# Fitting a nanobody to a Pogseptimavirus tail protein

The nanobody covers a surface of the Pogseptimavirus tail protein built mostly from strands, where an exposed strand edge bearing charged side chains runs beside a hydrophobic patch. All structures and binding effects here are inferred by computation, not observed in experiments.

Target sequence: MSVLDQKTYDIILEEGADFGLRLRLKETELQCTQHPVTGNDENCVEVETPINLTYQEFTGSIADSLEDSATDIGSFTFQKTDAVNGVVDMSLGRAEVTAMLPYAQPTRDKYSPRIRFLGYYDVLVRDTQSDVVTRIMQGKVYFSDGVV

Starting nanobody: QVQLVESGGGLVQAGGSLRLSCAASGRTDGIYGTGWFRQAQGKEREFVATIDWISGSTYYTNSVKGRFTISRDDATNTVYLQMNSLKPEDTAIYYCAALRYMPNRSLGEIEIEIYWGQGTQVTVSS

Numbering is sequential along each chain, not by an antibody scheme. Binder residues 108 to 114, in CDR3, pair backbone to backbone with the target strand from R22 to T28. Each design mutates the parent, meaning the best binder so far.

## 1. Position 105

Binder R105, in CDR3, has no steady contact with the target. Briefly, what does R to P at position 105 do to binding?

Result: No predicted effect, so the parent stays. Proline makes no lasting contact either, and the loop seems to tolerate its rigidity.

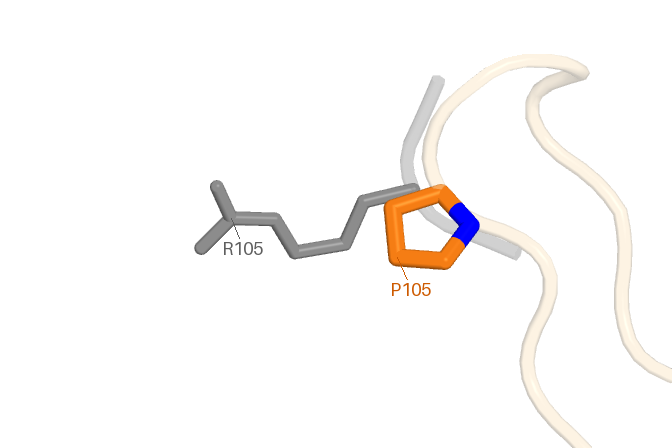
R to P at position 105, old side chain gray and new orange, with no target residue (blue in other close-ups) near enough to draw. In every panel, a dashed line is a polar contact in that particular model; the text counts only contacts that most of the models share.

## 2. Positions 32 and 112

Binder Y32, in CDR1, rests against target K7. Binder I112 forms backbone hydrogen bonds with target R24 and K26 and touches L25 and M137. Could you say whether Y to L at position 32 with I to P at position 112 is favourable?

Result: No, it is predicted to be strongly unfavourable and is dropped. No reliable binding arrangement emerges. Proline lacks the amide hydrogen needed for strand pairing, a plausible cause, although the two mutations are not separated.

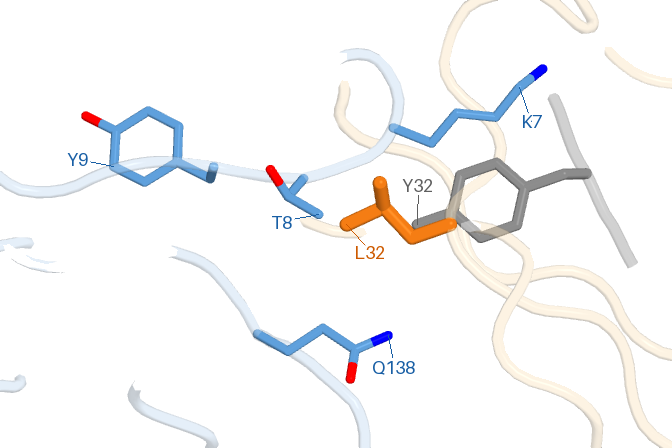
Y to L at position 32, laid onto the parent's pose, near target K7, T8, Y9 and Q138.

## 3. Position 54

Binder I54, in CDR2, touches target T8 and Q138. What is I to V at position 54 likely to do?

Result: Likely nothing, by prediction, and the parent stays. Valine touches target K7 instead, suggesting that this site does not demand one exact fit.

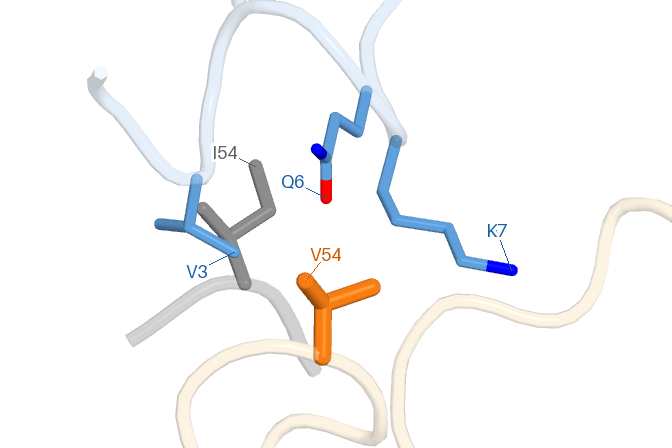
I to V at position 54, with the parent laid onto the new pose, near target V3, Q6 and K7.

## 4. Positions 112 and 114

Binder I112 lies against target L25 and M137. Binder I114 pairs with the backbone of target K26 and T28 and touches E27 and I51. Does I to L at position 112 with I to D at position 114 enhance binding?

Result: No, predicted binding falls sharply, and neither is kept. The binder cannot be placed with confidence. Aspartate is a poor strand former and leucine branches differently, so either could be responsible.

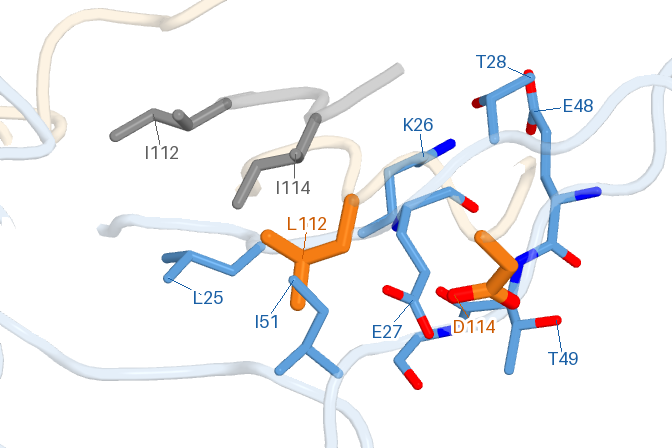
I to L at position 112 and I to D at position 114, laid onto the parent's pose, near target L25 to T28 and I51.

## 5. Positions 110 and 111

Binder I110 pairs with target R22 and R24, its side chain nestled among Y9, L21, L23 and M137. Binder E111 touches target R24 and forms a salt bridge with K26. How would you rate I to E at position 110 with E to W at position 111: helps, hurts or neutral?

Result: It hurts predicted binding badly, and the parent stays. No dependable complex is found. Burying a charge in the hydrophobic patch is probably costly, though the bulky tryptophan may contribute.

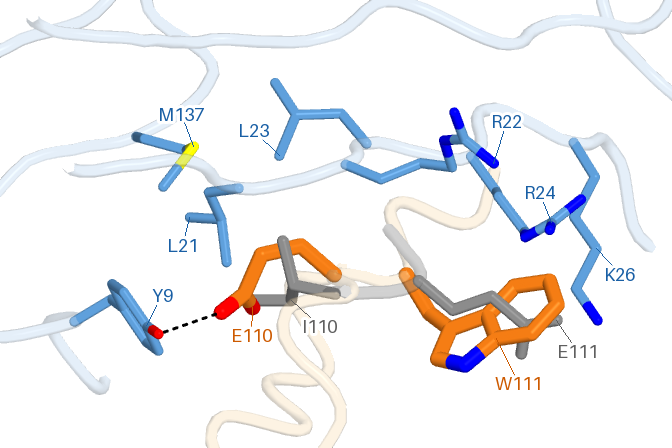
I to E at position 110 and E to W at position 111, with target Y9, L21 to R24, K26 and M137.

## 6. Position 108

Binder G108 makes a backbone hydrogen bond with target R22. In brief, how does G to Y at position 108 affect binding?

Result: It impairs predicted binding, so glycine stays. The backbone bond survives, and binder I112 gains contact with target I136. These contacts do not explain the decline; perhaps the large ring is awkward here.

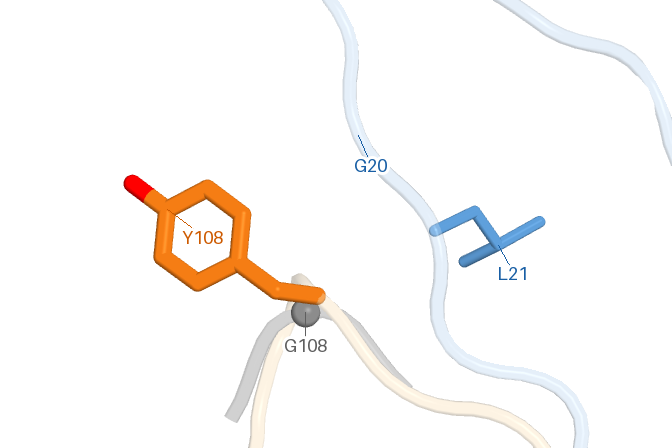
G to Y at position 108, beside target G20 and L21.

## 7. Position 109

Binder E109 lies against target R22 and R24, forming a salt bridge with the latter. Would you call E to R at position 109 favourable?

Result: No, the prediction is highly unfavourable, and the mutation is discarded. The binder's placement becomes uncertain. Losing the salt bridge and putting a positive charge beside two arginines is the likely reason.

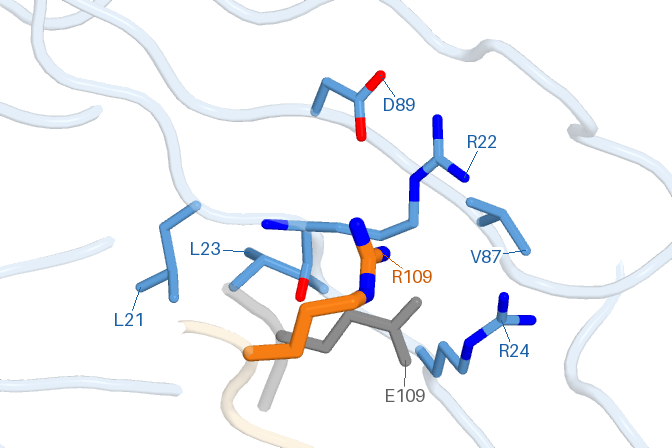
E to R at position 109, laid onto the parent's pose, near target R22, R24, V87 and D89.

## 8. Position 109

The same binder E109, bridged to target R24, sits within the paired strand. What is E to P at position 109 likely to do?

Result: Likely diminish binding greatly, according to the computation, so glutamate stays. Again there is no trustworthy pose. Proline cannot make the salt bridge and probably distorts the strand too.

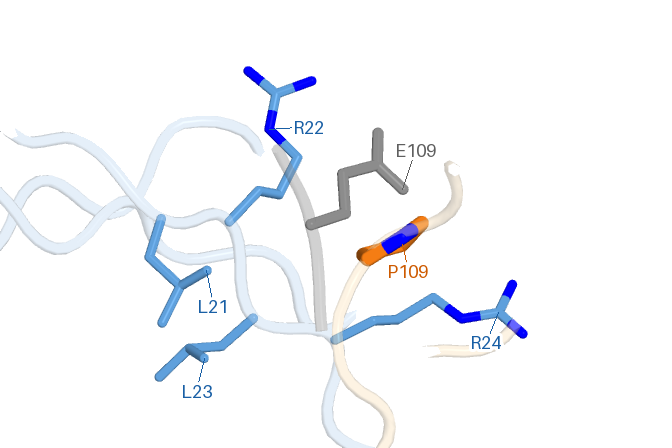
E to P at position 109, alongside target L21 to R24.

## 9. Positions 111 and 112

Binder E111 forms a salt bridge with target K26, while binder I112 pairs with the target strand and touches L25 and M137. Does E to G at position 111 with I to D at position 112 enhance binding?

Result: No, it severely reduces predicted binding, and both are dropped. No convincing complex forms in the model. Glycine may loosen the strand, and aspartate would face hydrophobic neighbours.

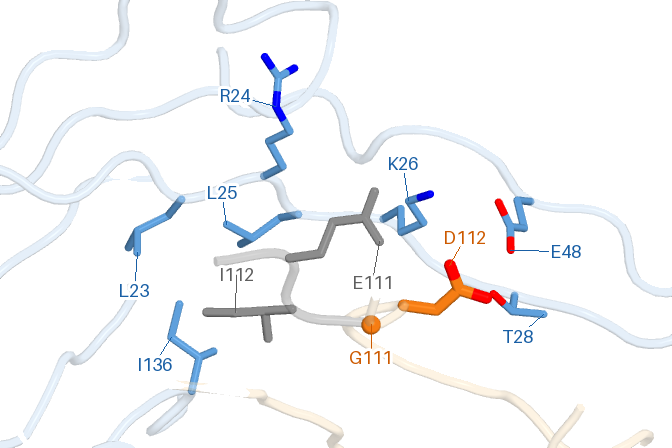
E to G at position 111 and I to D at position 112, laid onto the parent's pose, near target L23 to K26 and I136.

## 10. Position 108

Binder G108 holds target R22 through its backbone. Does G to D at position 108 help, hurt or make no difference?

Result: It is predicted to be neutral, and the parent stays. Aspartate keeps the backbone bond, so a modest side chain seems acceptable where tyrosine is not.

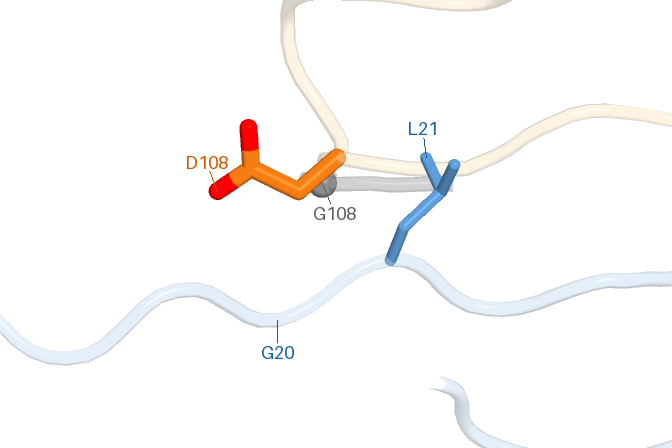
G to D at position 108, beside target G20 and L21.

## 11. Position 111

Binder E111 touches target R24 and pairs its charge with K26. Briefly, what does E to Q at position 111 do?

Result: No effect on computed binding, so glutamate remains. Glutamine touches both residues without the salt bridge, which therefore appears dispensable. Binder Y32 also gains contact with target Q6, while binder E113 leaves target K26.

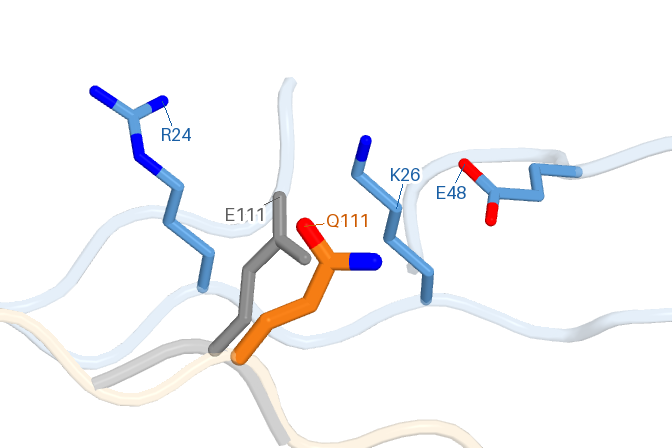
E to Q at position 111, with target R24, K26 and E48.

## 12. Position 113

Binder E113 rests on target K26, close to target E48. Could you say whether E to T at position 113 is favourable?

Result: Yes, it is predicted to be favourable, and this design becomes the parent. Threonine touches target K26 and E27, while binder E111 loses contact with target R24. Removing repulsion between two glutamates probably helps, as may threonine's preference for strands.

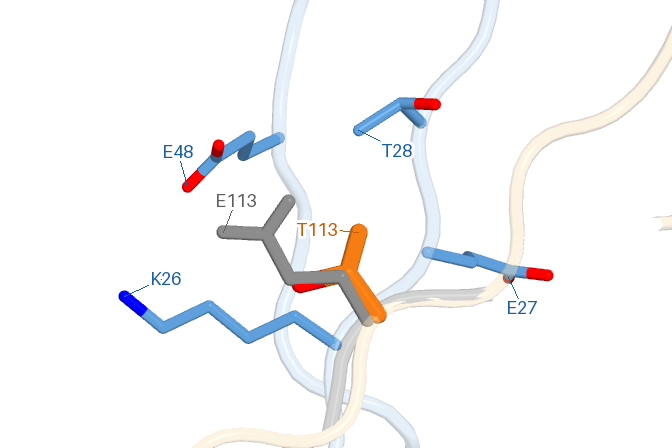
E to T at position 113, with target K26, E27, T28 and E48.

## 13. Position 114

Binder I114 pairs with target K26 and T28 and touches E27 and I51. What is I to L at position 114 likely to do?

Result: Likely nothing to predicted binding, and the parent stays. The pose shifts, and leucine loses target I51 but keeps E27 and the backbone bonds, which may be enough. Binder L99 gains contact with target I136, while binder W116 stops leaning on target E27 and changes its hydrogen bonding to T28.

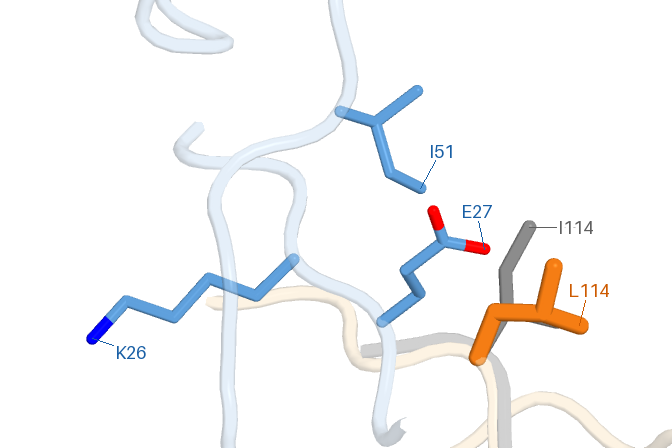
I to L at position 114, with target K26, E27 and I51.

## 14. Positions 101 and 110

Binder Y101, in CDR3, hydrogen-bonds to the backbone of target I136 and touches M137. Binder I110 sits among target Y9, L21, L23 and M137. Does Y to M at position 101 with I to V at position 110 enhance binding?

Result: Yes, it enhances predicted binding, and both carry forward. Methionine lies against target Y9, while valine keeps target Y9, L21 and the backbone bonds. The pose shifts, bringing binder Y32 and I112 against target I136, and binder W116 loses its packing with target E27. Slimmer hydrophobic side chains may let the surfaces settle together, but neither mutation can be credited alone.

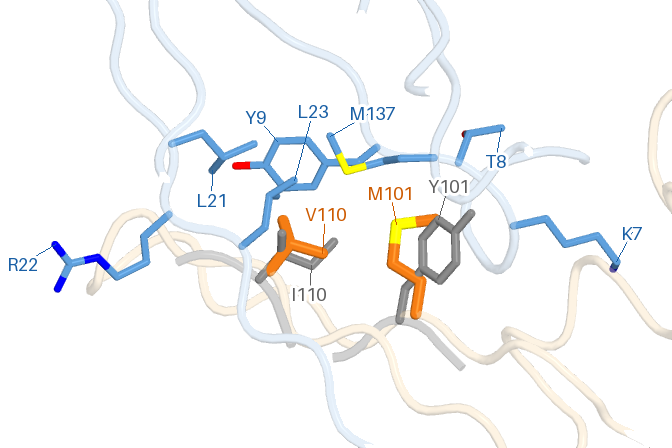
Y to M at position 101 and I to V at position 110, with target K7 to Y9, L21 to L23 and M137.

## 15. Position 54

Binder I54 now touches target L4, K7, T8 and Q138. How would you rate I to L at position 54: helps, hurts or neutral?

Result: Neutral in the prediction, so isoleucine stays. Leucine reaches target L66 instead, and binder F47 loses target V132. Similar hydrophobic residues again seem interchangeable here.

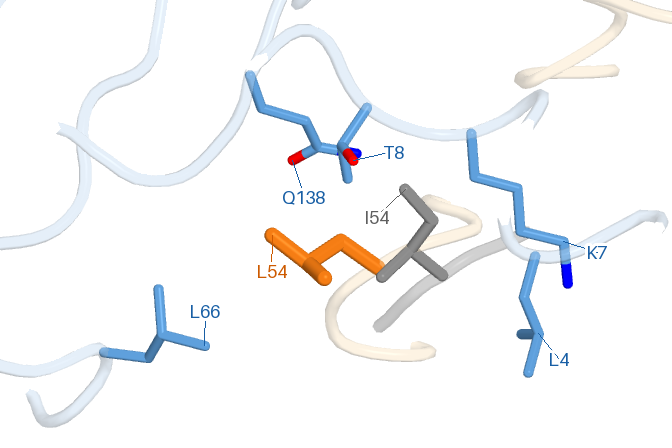
I to L at position 54, with target L4, K7, T8, L66 and Q138.

## 16. Positions 29 and 114

Binder D29, in CDR1, only grazes target Q6. Binder I114 still meets target E27 and I51. Briefly, what does D to S at position 29 with I to L at position 114 do?

Result: It improves predicted binding and gives a new parent. Serine hydrogen-bonds to target D5, while leucine keeps its backbone bonds and target E27 but loses I51. Removing a negative charge near target D5 is a plausible reason, since leucine alone is neutral in design 13. That design has a different parent, however, so the credit remains uncertain.

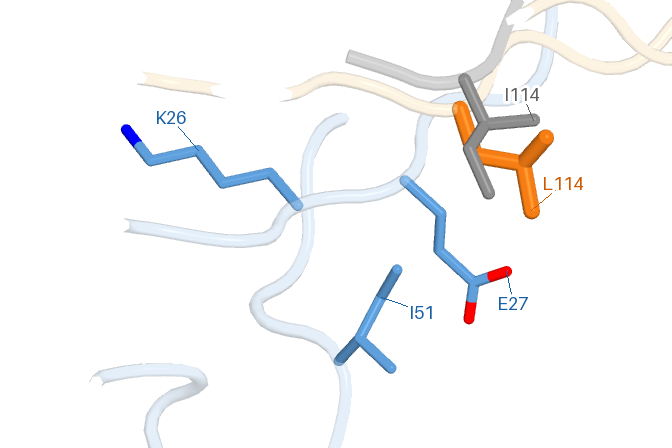
I to L at position 114, near target K26, E27 and I51.

## 17. Positions 105 and 108

Binder R105 now lies against target Y9, hydrogen-bonding to it and to the backbone of D10. Binder G108 pairs with target R22. Would you call R to Y at position 105 with G to N at position 108 favourable?

Result: It is predicted to be neither favourable nor harmful, and the parent stays. Tyrosine touches target Y9 without those hydrogen bonds. Asparagine keeps the pairing and adds a bond to the backbone of target G20, so gains and losses may cancel.

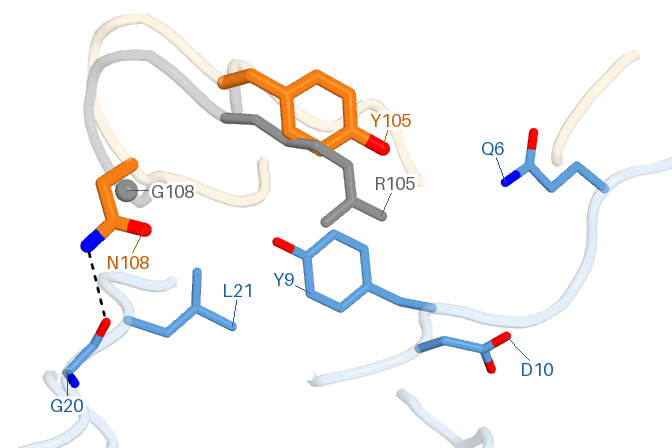
R to Y at position 105 and G to N at position 108, with target Q6, Y9, D10, G20 and L21.

## 18. Position 32

Binder Y32 touches target K7 and I136 and hydrogen-bonds to the latter's backbone. What is Y to I at position 32 likely to do?

Result: Likely enhance binding, by prediction, and the mutation is kept. Isoleucine touches both residues without the hydrogen bond, and binder I112 gains target L25. Binder S29 and D52 lose their hydrogen bonds to target D5 and Q138, respectively, and binder I54 leaves target T8. A compact side chain may fit better, though the contacts do not clearly explain the gain.

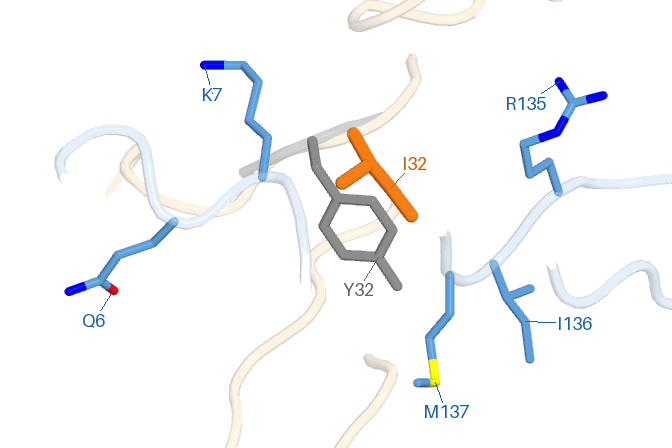
Y to I at position 32, with target Q6, K7 and R135 to M137.

## What this target wants from a binder

Design 18 is the best overall, predicted to bind far better than the start and with a confidently modelled interface. It carries the new residues S29, I32, M101, V110, T113 and L114.

Final nanobody: QVQLVESGGGLVQAGGSLRLSCAASGRTSGIIGTGWFRQAQGKEREFVATIDWISGSTYYTNSVKGRFTISRDDATNTVYLQMNSLKPEDTAIYYCAALRMMPNRSLGEVEITLYWGQGTQVTVSS

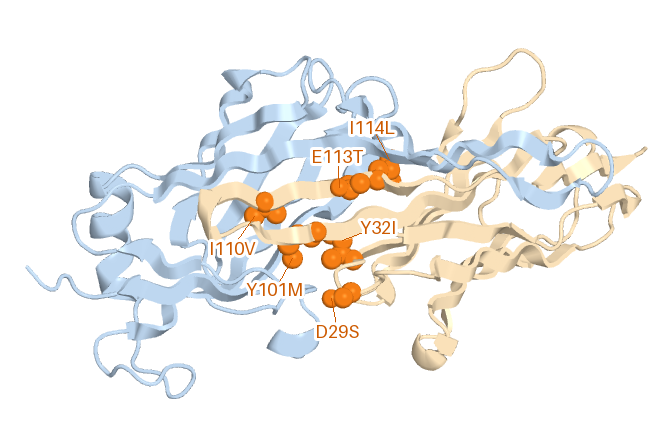
The final complex, target pale blue and binder pale orange, with side chains that differ from the start as orange spheres.

The predictions favour an unbroken CDR3 strand from binder position 108 to 114, paired with target R22 to T28. Position 109 wants glutamate beside target R24. Valine or isoleucine at 110 and isoleucine at 112 cover the target's hydrophobic patch, including Y9, L21, L25 and M137. Position 111 accepts glutamate or glutamine, 113 prefers threonine to glutamate, and 114 takes isoleucine or leucine.

Around this strand, the predictions favour isoleucine at binder position 32, against target K7 and I136. Methionine at 101 and serine at 29 also do well, though each is tested only with a partner mutation. Positions 54 and 105 tolerate the changes tried.

The designs predicted to fare worse suggest what to avoid in the binder: proline within the strand, a positive charge at 109, a large ring at 108 and, on the evidence of paired mutations only, acidic residues at 110, 112 or 114.